# Fitting a nanobody to a YdhG-like protein

The surface this nanobody covers spans strands and loops of a bacterial YdhG-like domain-containing protein. It offers tyrosine rings and an isoleucine for nonpolar contact, with lysines at one side.

Target sequence: MSLTTVDQYLETCPQERLPILNQVRQTIKEALPDAEECIKYGIPTYYQQQNLVHFSNAKTHLGFYPTPEGIIHFAKQFSPYKTSKGAVQFPFNQEIPYDLIREVSLWRLTEVKKGL

Starting nanobody: QVQLQESGGGLVAAGGSLRLSCAASGNIDDIQVTGWYRQAPGKERELVASIYFNGYTEYADSVKGRFTISRDNAKNTVYLAMASLKPEDTAVYYCAADEALIDFPVARSSGAFDYWGQGTQVTVSS

In silico complex, binder last:
């Protein structure tokens, strides 16, 4: 597939999903104004010196990928959700936690900048 | 825990084809990436193909156009279809998987993945 932009990714998503996905996108862009928005692994990716966060539209949940370190750091805040080593699932049948997404995104940038 | 079992290796003439299988069992719902590594005698392991949770695939340049990675979710099995095989493809092939997304270039020359199969030998005769 030749998806290279988040706009193109969203064009492949069901129309009914777009309000949520656009809000997720906007939340991350506001938290990370200097990050490059691109496609990695076939999904929306925010990059500044390293991959910061990704998100994906799954059938029944928003996939959010804050890195394994992010999953560990935010384990308490992620406790209501299904998590794995590098991903957390936010079900679409519940309110998407935009403030948590913002907080995690900001935290990722802070961690990457510490390595400078 | 995740268990990975490879099969389908063997001896094949140059120009021939083989299909490797990697059956996964255990707590597999959280796997985000599955890949095939190979290790030729005296060389480091190298990642040759990956397939992600969403079906996205990546390949090493040395196998592009000849190898195809695919997944059958009903069987929890990942395949590596190898065509136009060359003697330099001779190696032990390992299935590996991880619960996090891993950049292909970062994983290329090392075993960055948490779960590994036992390996299957592919030998390509000239």
């Amino acid at each position: 597939m030749s998806l290279t932009t988040v706009d193109q990714y969203l064009e492949t998503c069901p129309q009914e999903r777009l309000p949520i996905l656009n809000q997720v996108r906007q939340t991350i862009k506001e938290a990370l104004p200097d990050a490059e928005e691109c496609i990695k692994y076939g999904i929306p990716t925010y990059y500044q010196q390293q991959n910061l966060v990704h998100f994906s539209n799954a059938k029944t949940h928003l996939g959010f990928y804050p890195t394994p370190e992010g999953i560990i750091h935010f384990a308490k805040q992620f406790s209501p959700y299904k998590t794995s080593k590098g991903a957390v699932q936010f079900p679409f049948n519940q309110e998407i936690p935009y403030d948590l997404i913002r907080e995690v995104s900001l935290w990722r940038l802070t961690e990457v900048k510490k390595g400078l | 825990q995740v268990q990975l079992q490879e099969s389908g290796g063997g001896l094949v003439a140059a120009g021939g084809s083989l299909r490797l299988s990697c059956a996964a069992s255990g707590n597999i719902d959280d796997i985000q990436v599955t890949g095939w590594y190979r290790q030729a005698p005296g060389k480091e392991r190298e990642l040759v193909a990956s397939i992600y949770f969403n079906g996205y695939t990546e390949y090493a340049d040395s196998v592009k156009g000849r190898f195809t990675i695919s997944r059958d979710n009903a069987k929890n099995t990942v395949y590596l279809a190898m065509a136009s095989l060359k003697p330099e493809d001779t190696a032990v092939y390992y299935c590996a998987a991880d619960e996090a997304l891993i950049d292909f270039p970062v994983a290329r020359s090392s075993g960055a993945f948490d779960y590994w199969g036992q390996g299957t030998q592919v030998t390509v005769s000239s």

Every structure and outcome here is a computer prediction, and none is a laboratory measurement. Numbering is sequential along each chain and follows no antibody scheme.

At the start, the binder's CDR2 and CDR3 loops meet around target Y41, while acidic binder residues pair with target K82 and K85. Each mutant is made from the current lead, the best design so far, and is discarded unless it ranks higher.

## 1. D30N, L101Q, D103T

Making D30N, L101Q and D103T in the binder greatly weakens predicted binding. In the lead, D30 forms a salt bridge with target K82, L101 rests against target Y41, H54 and Y65, and D103 hydrogen-bonds to target Y41 and N51. The mutant cannot be placed reliably. Losing two charges and putting an amide among aromatic rings could each contribute.

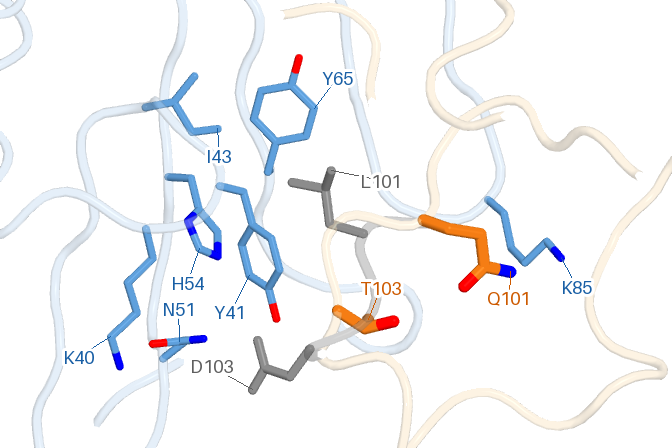
L101Q and D103T near target Y41, N51, H54 and Y65, with old side chains gray, new ones orange and target residues blue. Only one of the repeated predictions is pictured each time, with dashes for its possible hydrogen bonds; the text goes by what most predictions agree on, which may be fewer bonds.

## 2. Y52I, A100S, D103E

Predicted binding after Y52I, A100S and D103E deteriorates sharply. These replacements remove a ring lying against target Y41, add a hydroxyl where alanine meets target P68 and K85, and lengthen a hydrogen-bonding acid. No dependable pose emerges, so their effects cannot be separated.

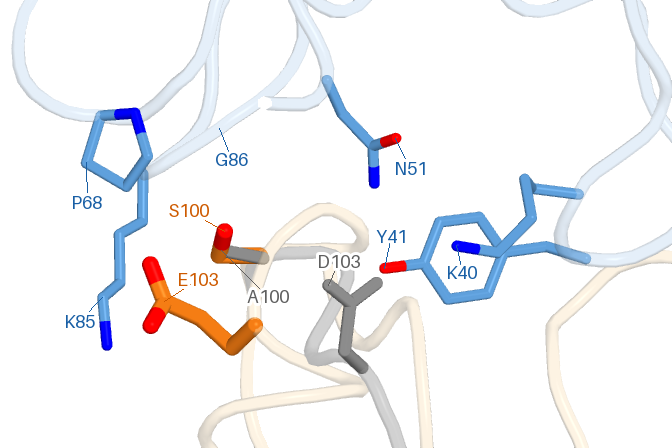
D103E and A100S laid onto the earlier pose, near target Y41, N51, P68 and K85.

## 3. Y52F

Y52F renders the binder stickier toward the target in the prediction. Both the old and new CDR2 rings lie against target Y41, so the contacts do not explain the gain. Perhaps the hydroxyl costs something to shield from water and gives nothing back. This mutant becomes the current lead.

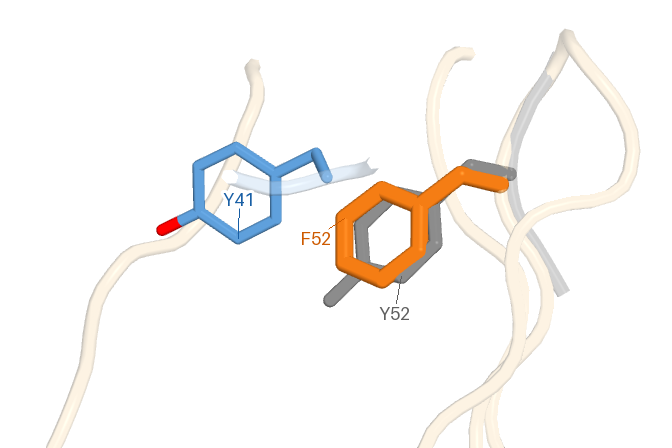
Y52F beside target Y41.

## 4. Q32L, N54Q, F104R

Introducing Q32L, N54Q and F104R strengthens predicted binding. In CDR1, Q32 only grazes target Y65, S84 and A87, whereas leucine settles against that tyrosine. In CDR2, N54 hydrogen-bonds to the backbone of target Y41, while the longer glutamine bonds to target Y9 and the backbone of target N57. Binder position 104 makes no lasting contact either way.

The new packing and hydrogen bonds are plausible causes, though this mutant isolates neither. All three replacements join Y52F in the current lead.

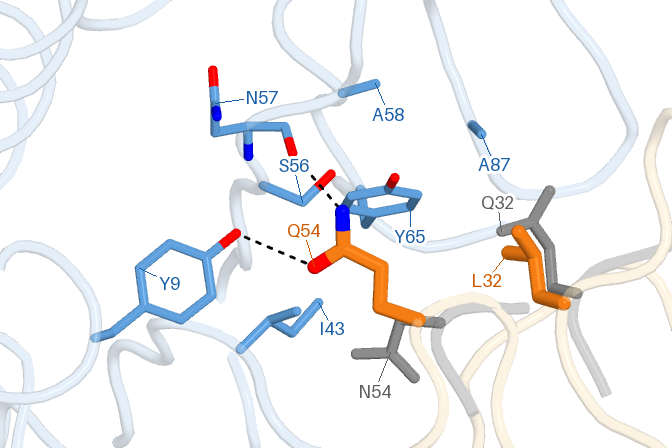
N54Q and Q32L near target Y9, N57 and Y65.

## 5. L32K

Modelled binding after L32K deteriorates markedly. Lysine still lies against target Y65, but the backbone hydrogen bond between binder E99 and target G86 disappears. A positive charge probably fits poorly in this nonpolar contact, on a surface that already carries lysines.

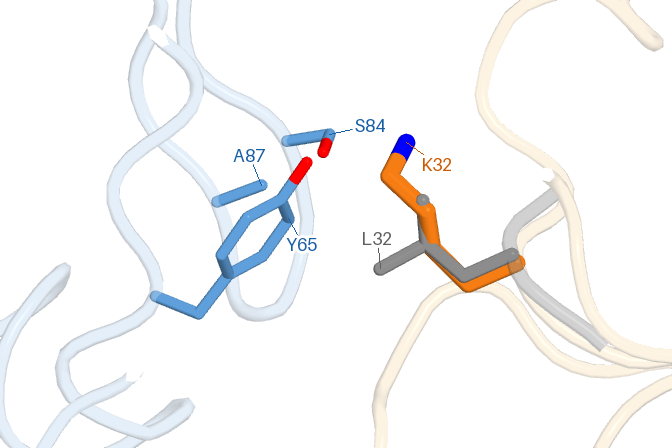
L32K near target Y65, S84 and A87.

## 6. Q54L

Q54L makes the binder less sticky in the model. Leucine cannot make glutamine's hydrogen bonds to target Y9 and N57, and merely brushes target I43. Binder F53 also loses target S56, and binder Y56 loses target G42. The amide seems to help seat the whole CDR2 loop.

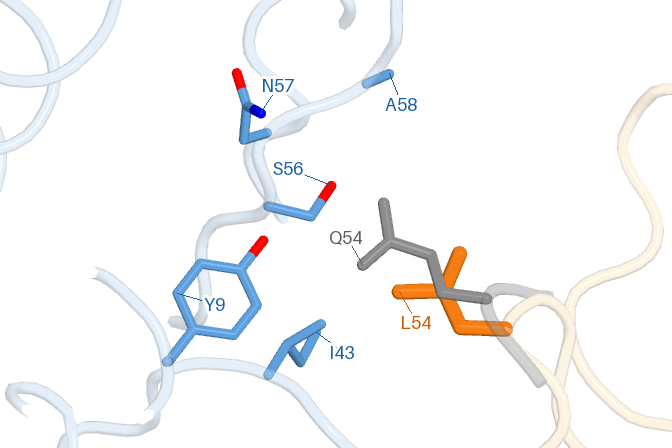
Q54L near target Y9, I43 and N57.

## 7. D98Y, E99Y, I102M

The CDR3 replacements D98Y, E99Y and I102M are predicted to weaken binding greatly. In the lead, D98 forms a salt bridge with target K85, E99 lies along that lysine and bonds to target G86 through its backbone, and I102 skims target Y41. The mutant adopts another pose, with none of the new residues in sustained contact. Trading two acids for bulky rings likely spoils the fit around the lysine.

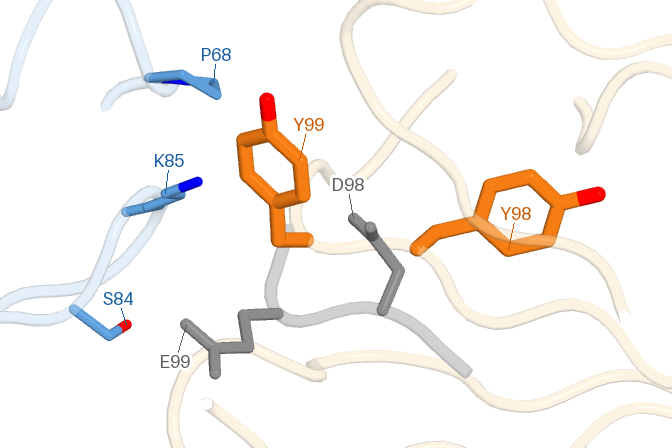
D98Y and E99Y near target P68, S84 and K85.

## 8. F53Y, E58I, D103T

Computed binding after F53Y, E58I and D103T falls steeply. The binder docks differently: residue 53 leaves target I43, S56 and Y65 for target K85. Binder residues 58 and 103 only graze target Y41 in the lead; now I58 meets target G42 and T103 has no regular partner. The added hydroxyl may not suit the phenylalanine's site, but it is not tested alone.

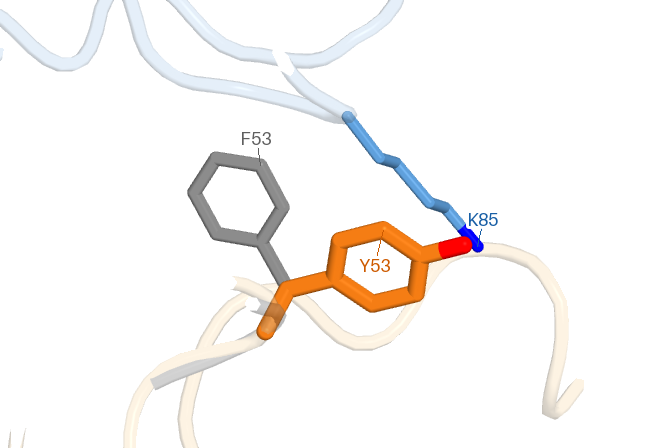
F53Y beside target K85, with the old binder laid onto the new pose.

## 9. F52Y, Q54N, D98S

With F52Y, Q54N and D98S, the binder is predicted to be less sticky. The first two restore starting residues: Y52 stays against target Y41, and N54 returns to that residue's backbone, giving up target Y9 and N57. Serine loses the salt bridge to target K85, and binder A100 also parts from that lysine. Any of the three replacements could share in the decline.

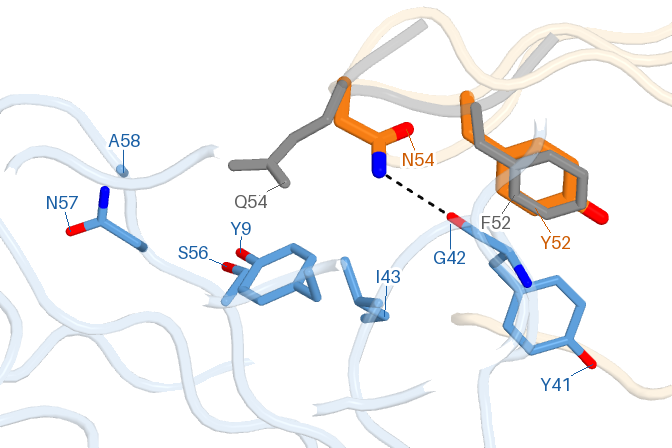
Q54N and F52Y near target Y9, Y41 and N57.

## 10. D30E

D30E in the binder weakens predicted binding. Both acids rest against target S84, yet binder Q54 loses its hydrogen bond to target Y9. The extra methylene may nudge the binder enough to matter elsewhere, although the local contact shows no reason for it.

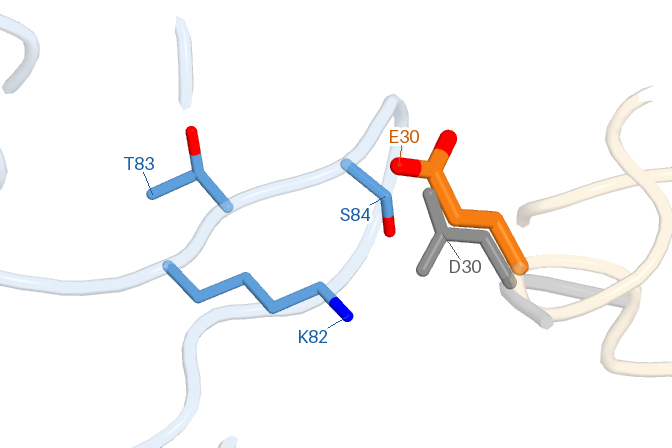
D30E near target K82, T83 and S84.

## 11. F53M

Predicted binding after F53M deteriorates. Phenylalanine spans target I43, S56 and Y65, while methionine keeps only the tyrosine. Being hydrophobic is apparently not enough here, and a broad, flat ring seems to fill the site better than a flexible chain.

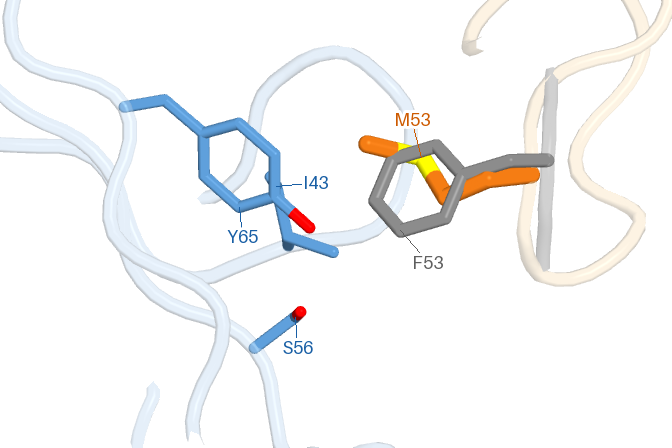
F53M near target I43, S56 and Y65.

## 12. D30S, A100T, L101K

D30S, A100T and L101K render the binder far less sticky in the prediction. The replacements remove the acid beside target S84, enlarge the residue against target P68 and K85, and put a charge where leucine meets target Y41, H54 and Y65. The resulting pose is too uncertain to read. Burying lysine is a likely cost, though not an isolated one.

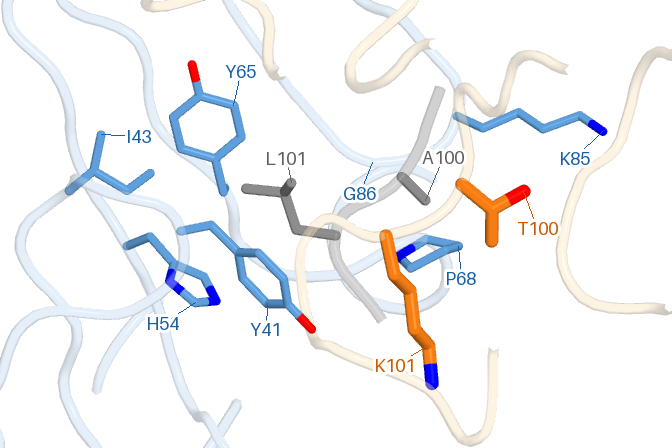
A100T and L101K near target Y41, H54, Y65, P68 and K85.

## 13. Q54N, D98A, V106D

Making Q54N, D98A and V106D weakens modelled binding. Asparagine again swaps target Y9 and N57 for the backbone of target Y41. Alanine cannot pair with target K85, and binder A100 loses that lysine too. Binder position 106 stays out of lasting contact. The pattern echoes mutant 9, pointing to positions 54 and 98 without separating them.

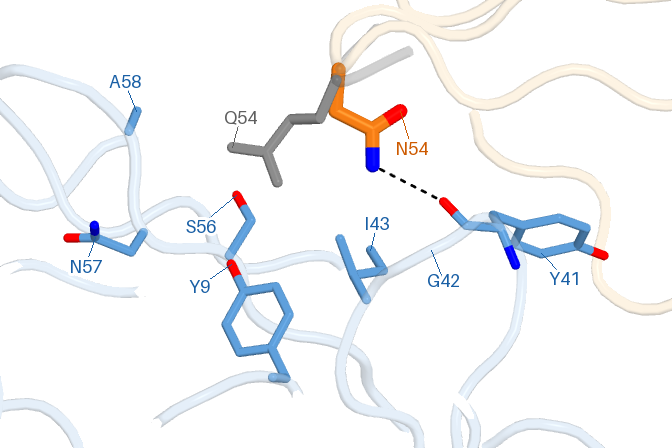
Q54N near target Y9, Y41 and N57.

## 14. F53D

Computed binding after F53D deteriorates severely. Aspartate holds none of the ring's contacts with target I43, S56 and Y65, and the pose shifts. Binder L32, V33 and F52 pick up target G86, Y41 and I43 respectively, but binder Q54 loses both hydrogen bonds and binder Y56 leaves target Y41. This suggests that the ring anchors its neighbours, and that a small acid cannot.

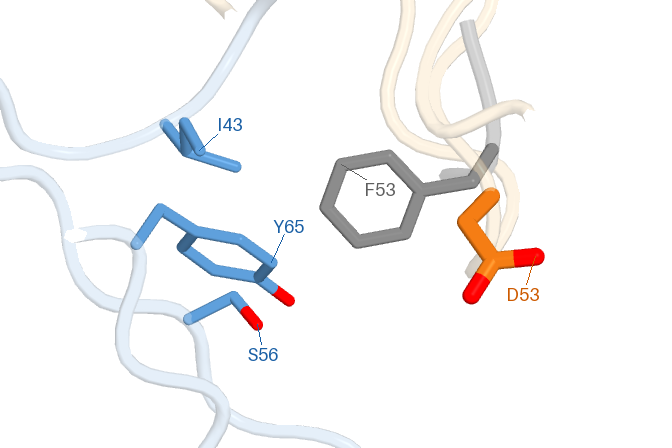
F53D near target I43, S56 and Y65.

## 15. L32Y, F52M, F53Y

L32Y, F52M and F53Y leave the binder much less sticky in the model. Both new tyrosines miss target Y65: Y32 meets target S56 and A58, and Y53 meets target A58 and K59. M52 keeps only a faint hold on target Y41.

In this shifted pose, binder D29 pairs with target K59, binder D30 hydrogen-bonds to target T60, and binder Q54 rests against target Y9. These gains evidently do not repay the losses, which include D30 against target S84, the D98 salt bridge to target K85 and the E99 bond to target G86.

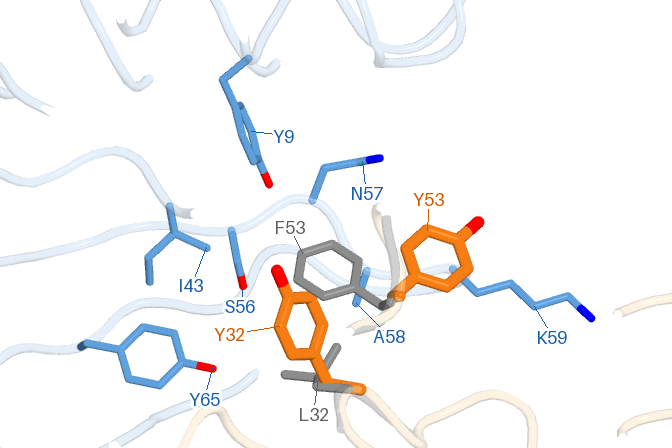
F53Y and L32Y near target S56, A58, K59 and Y65, with the old binder laid onto the new pose.

## 16. Q54T, L101T, D114Y

Introducing Q54T, L101T and D114Y greatly weakens predicted binding, and no trustworthy pose results. Threonine is probably too short to reach target Y9 and N57 from position 54, or to fill leucine's place among the target's rings at 101. D114Y also removes an acid paired with target K85. Their separate costs are unknown.

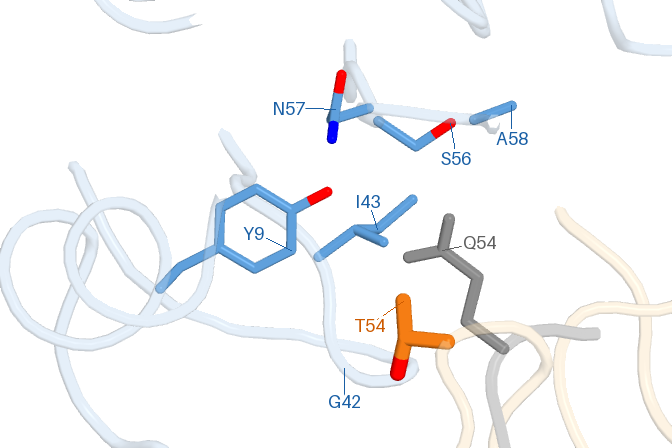
Q54T near target Y9, S56 and N57.

## 17. F53S, Y56F, D98E

Predicted binding after F53S, Y56F and D98E drops sharply. The replacements remove the ring spanning target I43, S56 and Y65, take the hydroxyl from the ring against target Y41 and G42, and lengthen an acid paired with target K85. The binder's position is unresolved. Earlier single replacements make F53S the chief suspect, without clearing the others.

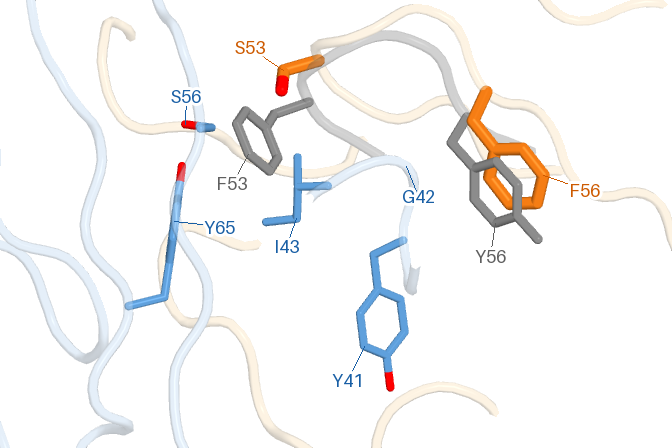
Y56F and F53S near target Y41, G42, I43, S56 and Y65.

## What this target wants from a binder

The best design is mutant 4, carrying Q32L, Y52F, N54Q and F104R. It ranks far above the start, and its interface is predicted with confidence.

Final nanobody: QVQLQESGGGLVAAGGSLRLSCAASGNIDDILVTGWYRQAPGKERELVASIFFQGYTEYADSVKGRFTISRDNAKNTVYLAMASLKPEDTAVYYCAADEALIDRPVARSSGAFDYWGQGTQVTVSS

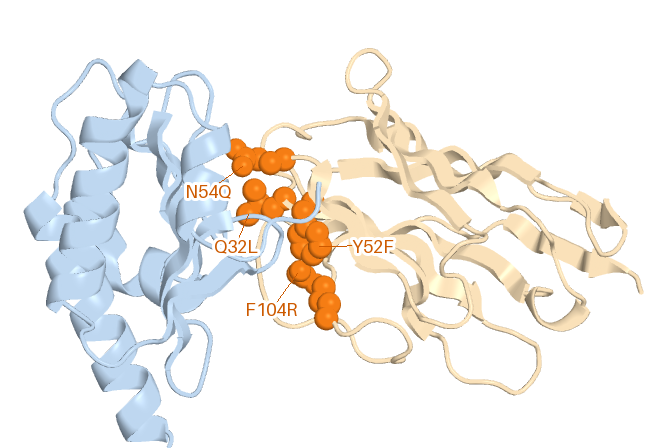
The final complex, with the target pale blue, the binder pale orange and side chains that differ from the start as orange spheres.

The predictions favor a nonpolar centre. The binder's F53 spans target I43, S56 and Y65, L32 adds to the cover of target Y65, and F52 and Y56 lie against target Y41. In CDR3, L101 sits among the target's rings and small A100 meets target P68 and K85.

Around that centre, they favor polar groups of the right length: glutamine at binder position 54 to reach target Y9 and N57, and aspartate at 30 beside target S84. The acids D98, E99 and D114 gather around target K85. Support for the CDR3 residues and Y56 is less direct, since they change only in combinations.

The predictions argue against charge at binder positions 32 and 53, losing the phenylalanine at 53 or the amide at 54, and lengthening the acid at 30. More tentatively, they disfavor polar residues at 101 and removing the acids that face target K85.